The target was a RidA family protein from Rhodobacterales.

Target sequence: MAQSIHVPGLQHTPPIPNAARVGPLLESGGIVGVDPATRQVPEDLAGQCAQMFANMRAILAAAGAEPSQVVKLTVWMVPGAGKEALDAEWLAMWPDAAQRPARQTFDGALKAPVRIQCAFTAWGGVKPHPTKVAAV

Starting minibinder: GLSGPERLAERQRRLAMAREAIREFRAEGLEVTDKDKAEVYFAYLHVPLREAKRLLRALRRRLRRRQRRQ

A model of the two together, with the target as the first chain:
């Protein structure tokens, strides 16, 4: 049975979770740059990228997972969008070139005002809290 | 260090600061490109706050110079 992962403020309108886990496999739903406090997306692409990655970190954390467990990031962007903001967040999350996940970017028919969306696949078990690991 | 929930909350505060800074630049009459906006978000999300504020002051000066040359 899948374990459903929910993050307060990131709830979808349909009755679906933010992510689901079966054993070591963790799959996210669609992740957009919605501000969890206001339920609005920023007007600009850069703001949406930054918020989308912040939301991804929140979903990973709620699942007991870390960026290092992500195997693939799939991204949809409105046609013609530049990738500067996306790449900045990507490099910040995965700074080591030897340890980056796969990435595939598509032009997408995204519903306005959304200009970027992503989804990830991750592999690995639930990670211990960093404080507990340090205590070992 | 900050707990997982505390780090997430700090990121939301930093995102709000970035949006406010962009609004302030525009209210000053400065043109802010998508590349400039990405720089603002990066500074507030991935650089220590004191340094981020210093970078934003430098960016404001650069934007003023760029606009005057047009």
């Amino acid at each position: 049975m899948a374990q459903s992962i929910h993050v307060p403020g990131l709830q979808h309108t349909p009755p679906i979770p933010n992510a689901a886990r079966v054993g070591p496999l963790l799959e996210s739903g669609g992740i957009v740059g919605v501000d969890p406090a206001t339920r609005q997306v920023p007007e600009d692409l850069a703001g949406q990228c930054a918020q989308m990655f912040a939301n991804m970190r929140a979903i990973l954390a709620a699942a007991g997972a870390e960026p290092s467990q992500v195997v693939k990031l799939t991204v949809w962007m409105v046609p013609g969008a530049g990738k500067e903001a996306l790449d900045a967040e990507w490099l910040a999350m995965w700074p080591d070139a030897a340890q980056r996940p796969a990435r595939q970017t598509f032009d997408g028919a995204l519903k306005a005002p959304v200009r970027i969306q992503c989804a990830f696949t991750a592999w690995g078990g639930v990670k211990p809290h960093p404080t507990k690991v340090a205590a070992v | 260090g900050l707990s997982g929930p505390e780090r997430l909350a700090e990121r939301q505060r930093r995102l709000a600061m970035a949006r406010e800074a962009i609004r302030e630049f525009r209210a000053e009459g400065l043109e802010v490109t998508d590349k400039d906006k990405a720089e603002v978000y990066f500074a507030y999300l991935h650089v220590p706050l004191r340094e981020a504020k210093r970078l934003l002051r430098a960016l404001r000066r650069r934007l003023r110079r760029r606009q005057r040359r047009q």

All structures here were computed, and the binding outcomes are predictions drawn from them, not measurements.

## Trial 1: Asp34Asn

Predicted engagement of the target by the Asp34Asn variant waned. Asp34, on the binder's second helix, had only grazed target Ala46, and the amide version could not be placed reliably. The charge may have mattered, but that slim contact did not explain why.

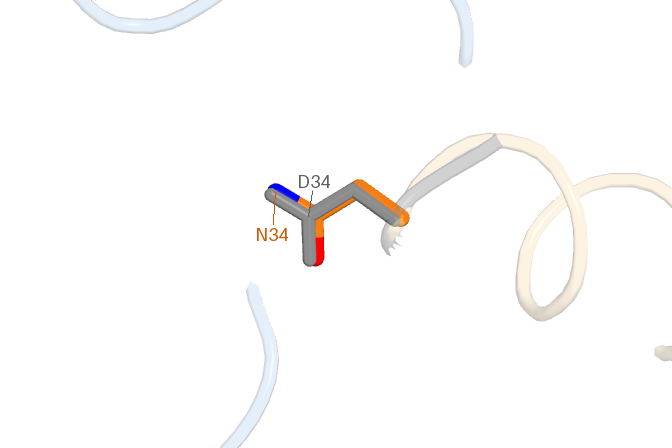
Asp34Asn on the earlier pose, with the old side chain gray and the new orange; target residues, blue elsewhere, are too distant to appear. These views use one predicted model apiece and draw its polar contacts as dashes; the text counts only contacts that most of the models share.

## Trial 2: Phe42Leu

Against the incumbent, still the starting design, Phe42Leu was predicted to bind worse. The ring, also on helix 2, had brushed target Ala88 and Ala92, and with leucine no dependable pose emerged. Perhaps a flat ring suited those alanines better than a branched chain.

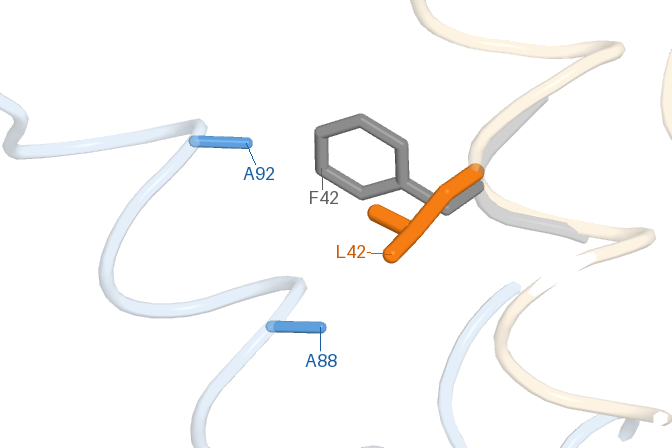
Phe42Leu beside target Ala88 and Ala92.

## Trial 3: Lys37Ser

With Lys37Ser, predicted affinity improved greatly, and the variant became the incumbent. Both side chains lay against target Asp44 from helix 2, so the gains came elsewhere. Binder Arg26 formed a salt bridge to Asp44, and binder Asp34 formed one to target Arg115, despite also nearing the like-charged Asp44. Lysine looks a natural partner for aspartate, but its bulk probably obstructed these other pairings.

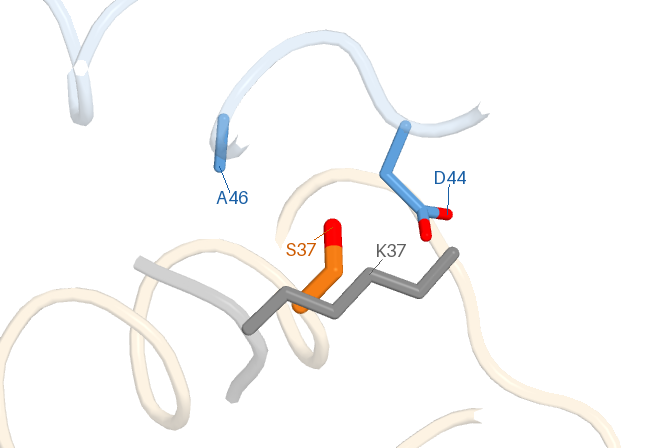
Lys37Ser with target Asp44 and Ala46.

## Trial 4: Leu8Ile

Modelled engagement by the Leu8Ile variant persisted essentially unchanged, and leucine stayed. From helix 1, leucine had rested on target Arg57 and Ala58, whereas isoleucine made no lasting contact. That packing apparently contributed little.

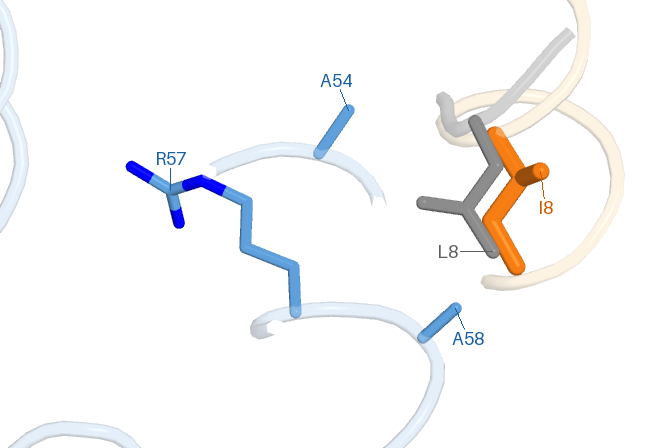
Leu8Ile near target Ala54, Arg57 and Ala58.

## Trial 5: Arg26Lys

Arg26Lys was compared with the incumbent, and its predicted binding was worse. On helix 1, arginine had bridged both Glu43 and Asp44 of the target; lysine held only Glu43. Binder Asp34 no longer crowded Asp44, but that relief evidently did not compensate. The broad guanidinium group seemed better suited to spanning two carboxylates.

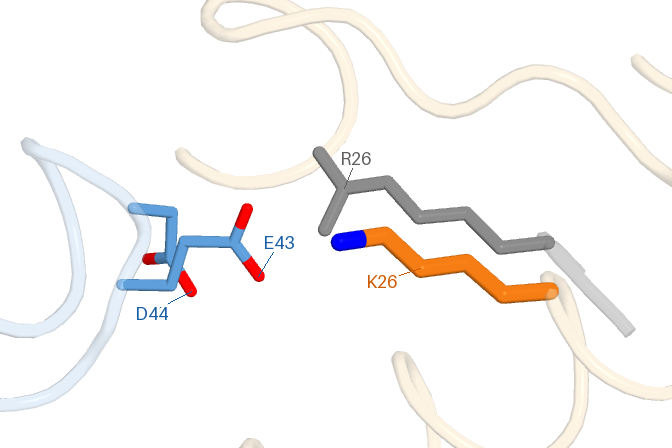
Arg26Lys with target Glu43 and Asp44.

## Trial 6: Tyr41Trp

Next came Tyr41Trp, and computed affinity worsened. The helix 2 tyrosine had covered target Ala46 and Gly47. Tryptophan kept those contacts, reached target Pro42 and Asp44, and hydrogen-bonded to Asp44, as did binder Ser37. However, both salt bridges gained in trial 3 disappeared, suggesting that the larger ring won its extra contacts at the expense of more valuable ones.

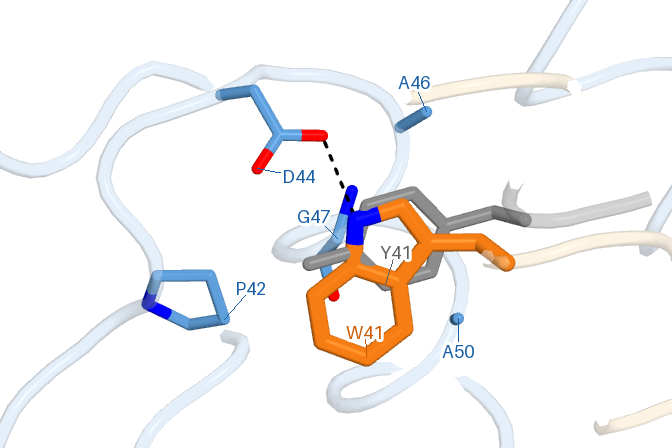
Tyr41Trp among target Pro42, Asp44, Ala46, Gly47 and Ala50.

## Trial 7: Ser37Ile

Predicted engagement by the Ser37Ile variant waned sharply. Serine had sat against target Asp44, and isoleucine left the binder without a trustworthy placement. A branched, hydrophobic side chain was presumably hard to fit so close to that acidic loop.

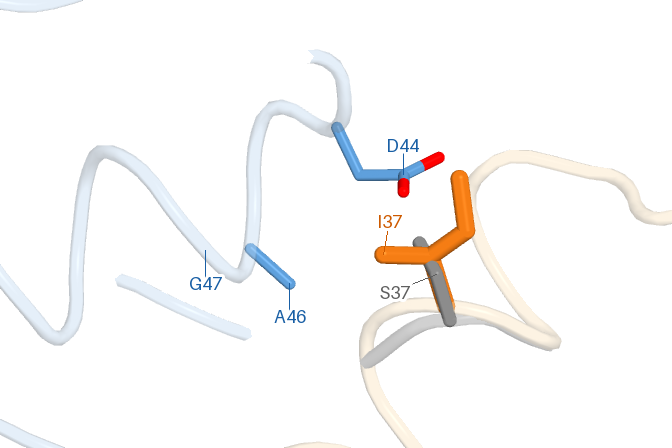
Ser37Ile laid onto the earlier pose, with target Asp44, Ala46 and Gly47.

## Trial 8: Phe42Tyr

Set against the incumbent, Phe42Tyr was predicted to bind far worse. Phenylalanine had by now settled onto target Ala88, while the tyrosine variant yielded no convincing complex. The added hydroxyl may have lacked room or a hydrogen-bonding partner. Together with the leucine result, this suggested a preference for an unsubstituted ring.

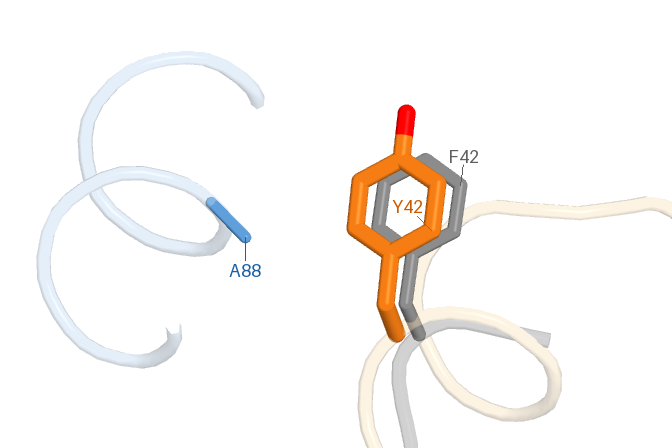
Phe42Tyr superposed on the earlier pose, beside target Ala88.

## Trial 9: Ser37Tyr

For Ser37Tyr, expected affinity worsened greatly. Tyrosine still touched target Asp44, but the bridges from binder Arg26 to Asp44 and from binder Asp34 to target Arg115 were lost. Lysine, isoleucine and tyrosine had all fared far worse than serine despite their different chemistries, which pointed to size as the likely constraint.

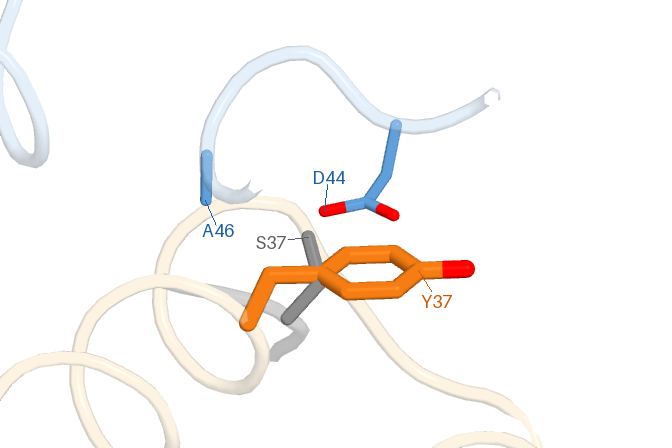
Ser37Tyr with target Asp44 and Ala46.

## Trial 10: Lys35Asn

Engagement by the Lys35Asn variant was predicted to stay about level, so the incumbent stood. This helix 2 lysine had only skimmed target Glu84, and asparagine found no regular partner. There seemed little to lose in this pose.

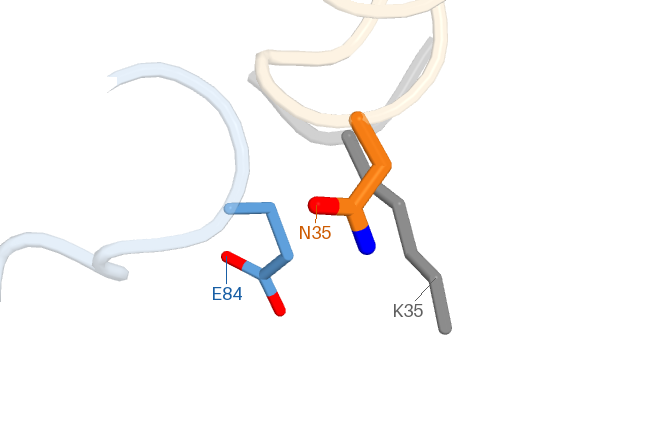
Lys35Asn near target Glu84.

## Trial 11: Leu2Met

Leu2Met was judged equivalent to the incumbent in modelled binding and was not kept. In the binder's N-terminal loop, neither hydrophobic side chain made sustained contact with the target.

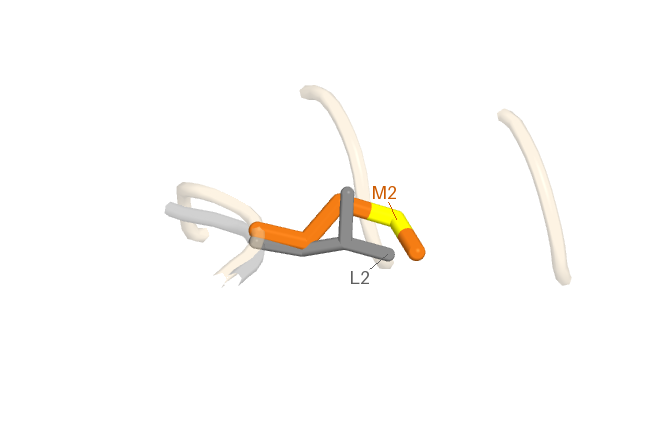
Leu2Met, with no target residue near enough to draw.

## Trial 12: Leu15Ser

With Leu15Ser, predicted affinity improved, and the substitution joined Lys37Ser in the incumbent. Leucine had packed from helix 1 against target Ala50 and Gln51; serine scarcely reached Ala50, and the binder shifted. Its Arg11 left target Arg57 for a hydrogen bond to the Ala50 backbone and a salt bridge to target Glu89, while its Ala38 met target Ala85. Binder Leu8 and Gln12 came off target Ala58 and Pro36, respectively. The benefit probably came from this reseating more than from any bond made by serine.

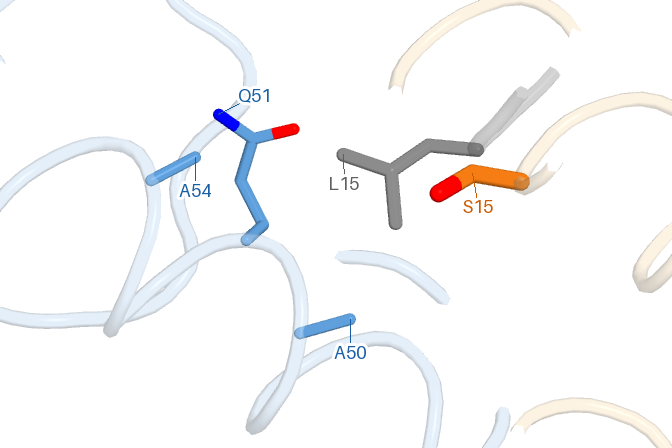
Leu15Ser with target Ala50, Gln51 and Ala54.

## Trial 13: Leu8Glu

Computed engagement by the Leu8Glu variant intensified, and this substitution was carried forward too. Leucine had been left just grazing target Ala54; glutamate packed against it and formed a salt bridge with target Arg57. The pose moved again: binder Tyr41 reached target Ala50, and binder Arg11 gave up its new polar bonds to return to Arg57. The carboxylate plausibly eased the repulsion between those arginines, which neither leucine nor isoleucine could do.

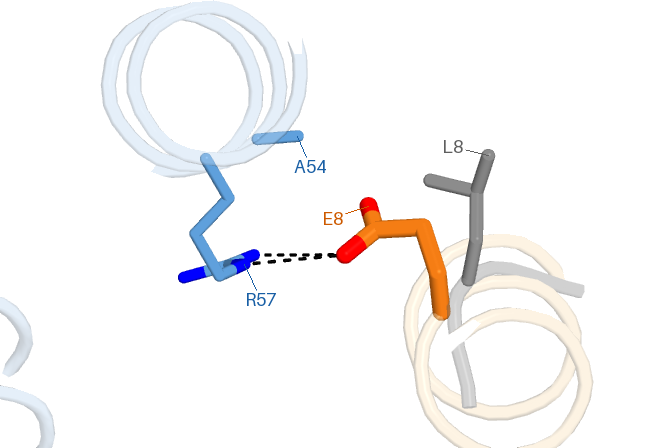
Leu8Glu beside target Ala54 and Arg57.

## Trial 14: Leu2Ala

Weighed against the new incumbent, Leu2Ala had equivalent predicted binding and was set aside. The loop position had no steady hold on the target before or after trimming.

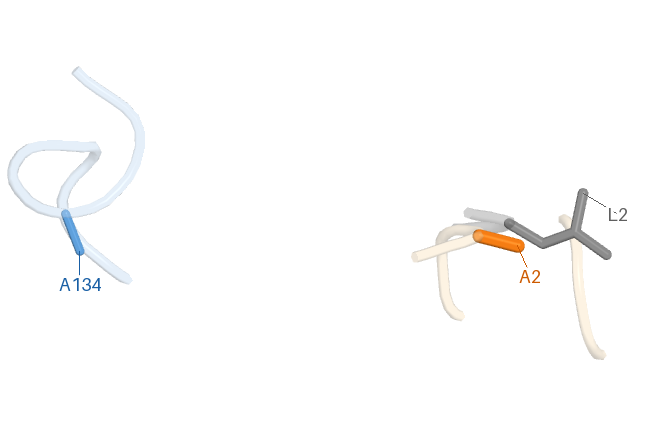
Leu2Ala with target Ala134 in view.

## Trial 15: Leu45Met

With Leu45Met, modelled affinity was maintained, and the incumbent remained. From helix 2, both side chains made only glancing contact with target Ala50 and Glu89. Binder Gln12 lost its hydrogen bond to target Gln51, and binder Phe42 its packing on target Ala88. The contacts did not explain why those losses cost so little.

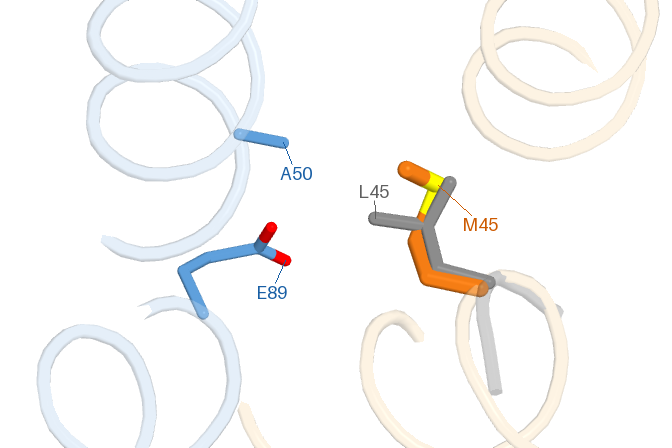
Leu45Met near target Ala50 and Glu89.

## Trial 16: Ile22Lys

Predicted engagement by the Ile22Lys variant fell steeply. Isoleucine had leaned on target Asp44 from helix 1; lysine did too, adding salt bridges to it and to target Glu43. But binder Arg26 lost its bridge to Asp44, binder Asp34 came off target Leu45, and binder Ser37 traded packing on Asp44 for a hydrogen bond. The new charge likely competed with Arg26 and disturbed a better arrangement.

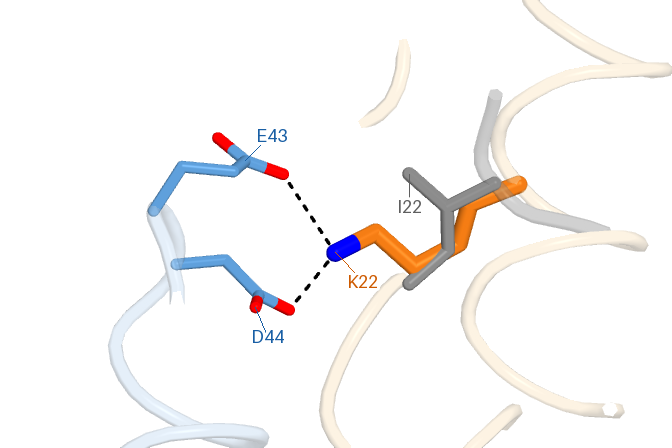
Ile22Lys with target Glu43 and Asp44.

## Trial 17: Leu2Glu

Leu2Glu was predicted to bind about as well as the incumbent and was not adopted. Like leucine, glutamate formed no persistent target contact from the loop, so charge seemed to matter as little here as size.

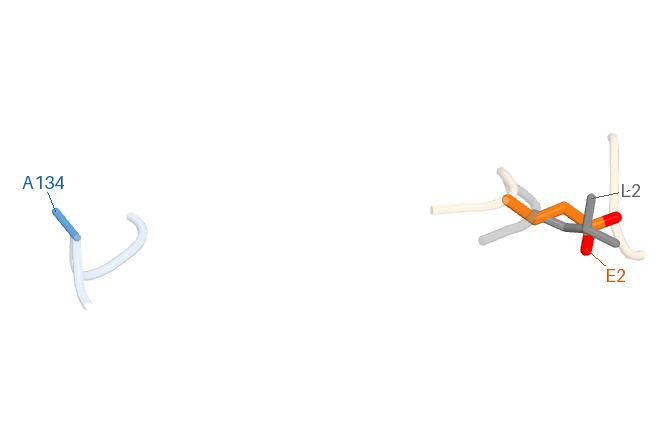
Leu2Glu shown with target Ala134.

## What the predictions favored

The best design was Leu8Glu+Leu15Ser+Lys37Ser, which had a confidently modelled interface and was predicted to bind far better than the start.

Final sequence: GLSGPEREAERQRRSAMAREAIREFRAEGLEVTDKDSAEVYFAYLHVPLREAKRLLRALRRRLRRRQRRQ

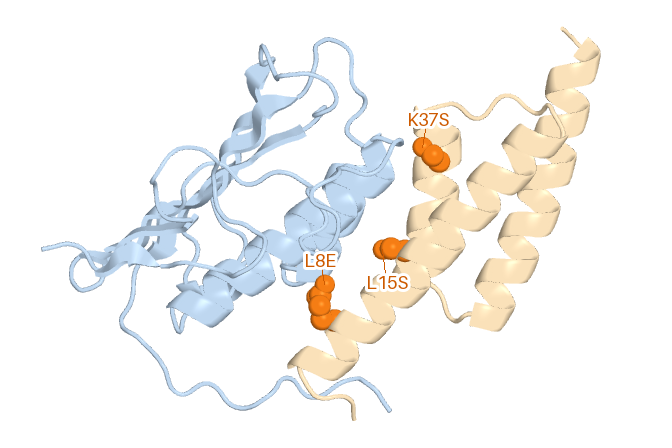
The whole final complex, with the target pale blue, the binder pale orange and the substituted side chains as orange spheres.

The predictions favored, above all, a close fit around the target's Glu43–Asp44 loop. On the binder, that meant arginine at 26 to span both acids, nonpolar isoleucine at 22, a small residue at 37, and aspartate at 34 to pair with target Arg115.

Along helix 2, they favored Tyr41 over target Ala46, Gly47 and Ala50, and Phe42 against target Ala88. On helix 1, they preferred an acid at 8, facing target Arg57, and the smaller serine over leucine at 15. Binder Gln12, Ala38 and His46 met target Gln51, Ala85 and Glu89, respectively, but were never varied. Binder positions 2, 35 and 45 tolerated what was tried, although Lys35 was tested before it formed its final salt bridge with target Glu84.

The models argued against bulk at binder position 37, lysine at 22 or 26, asparagine at 34, a larger ring at 41, and leucine or tyrosine at 42. Near the acidic loop, they disfavored even substitutions that added contacts when the existing salt bridges were the price.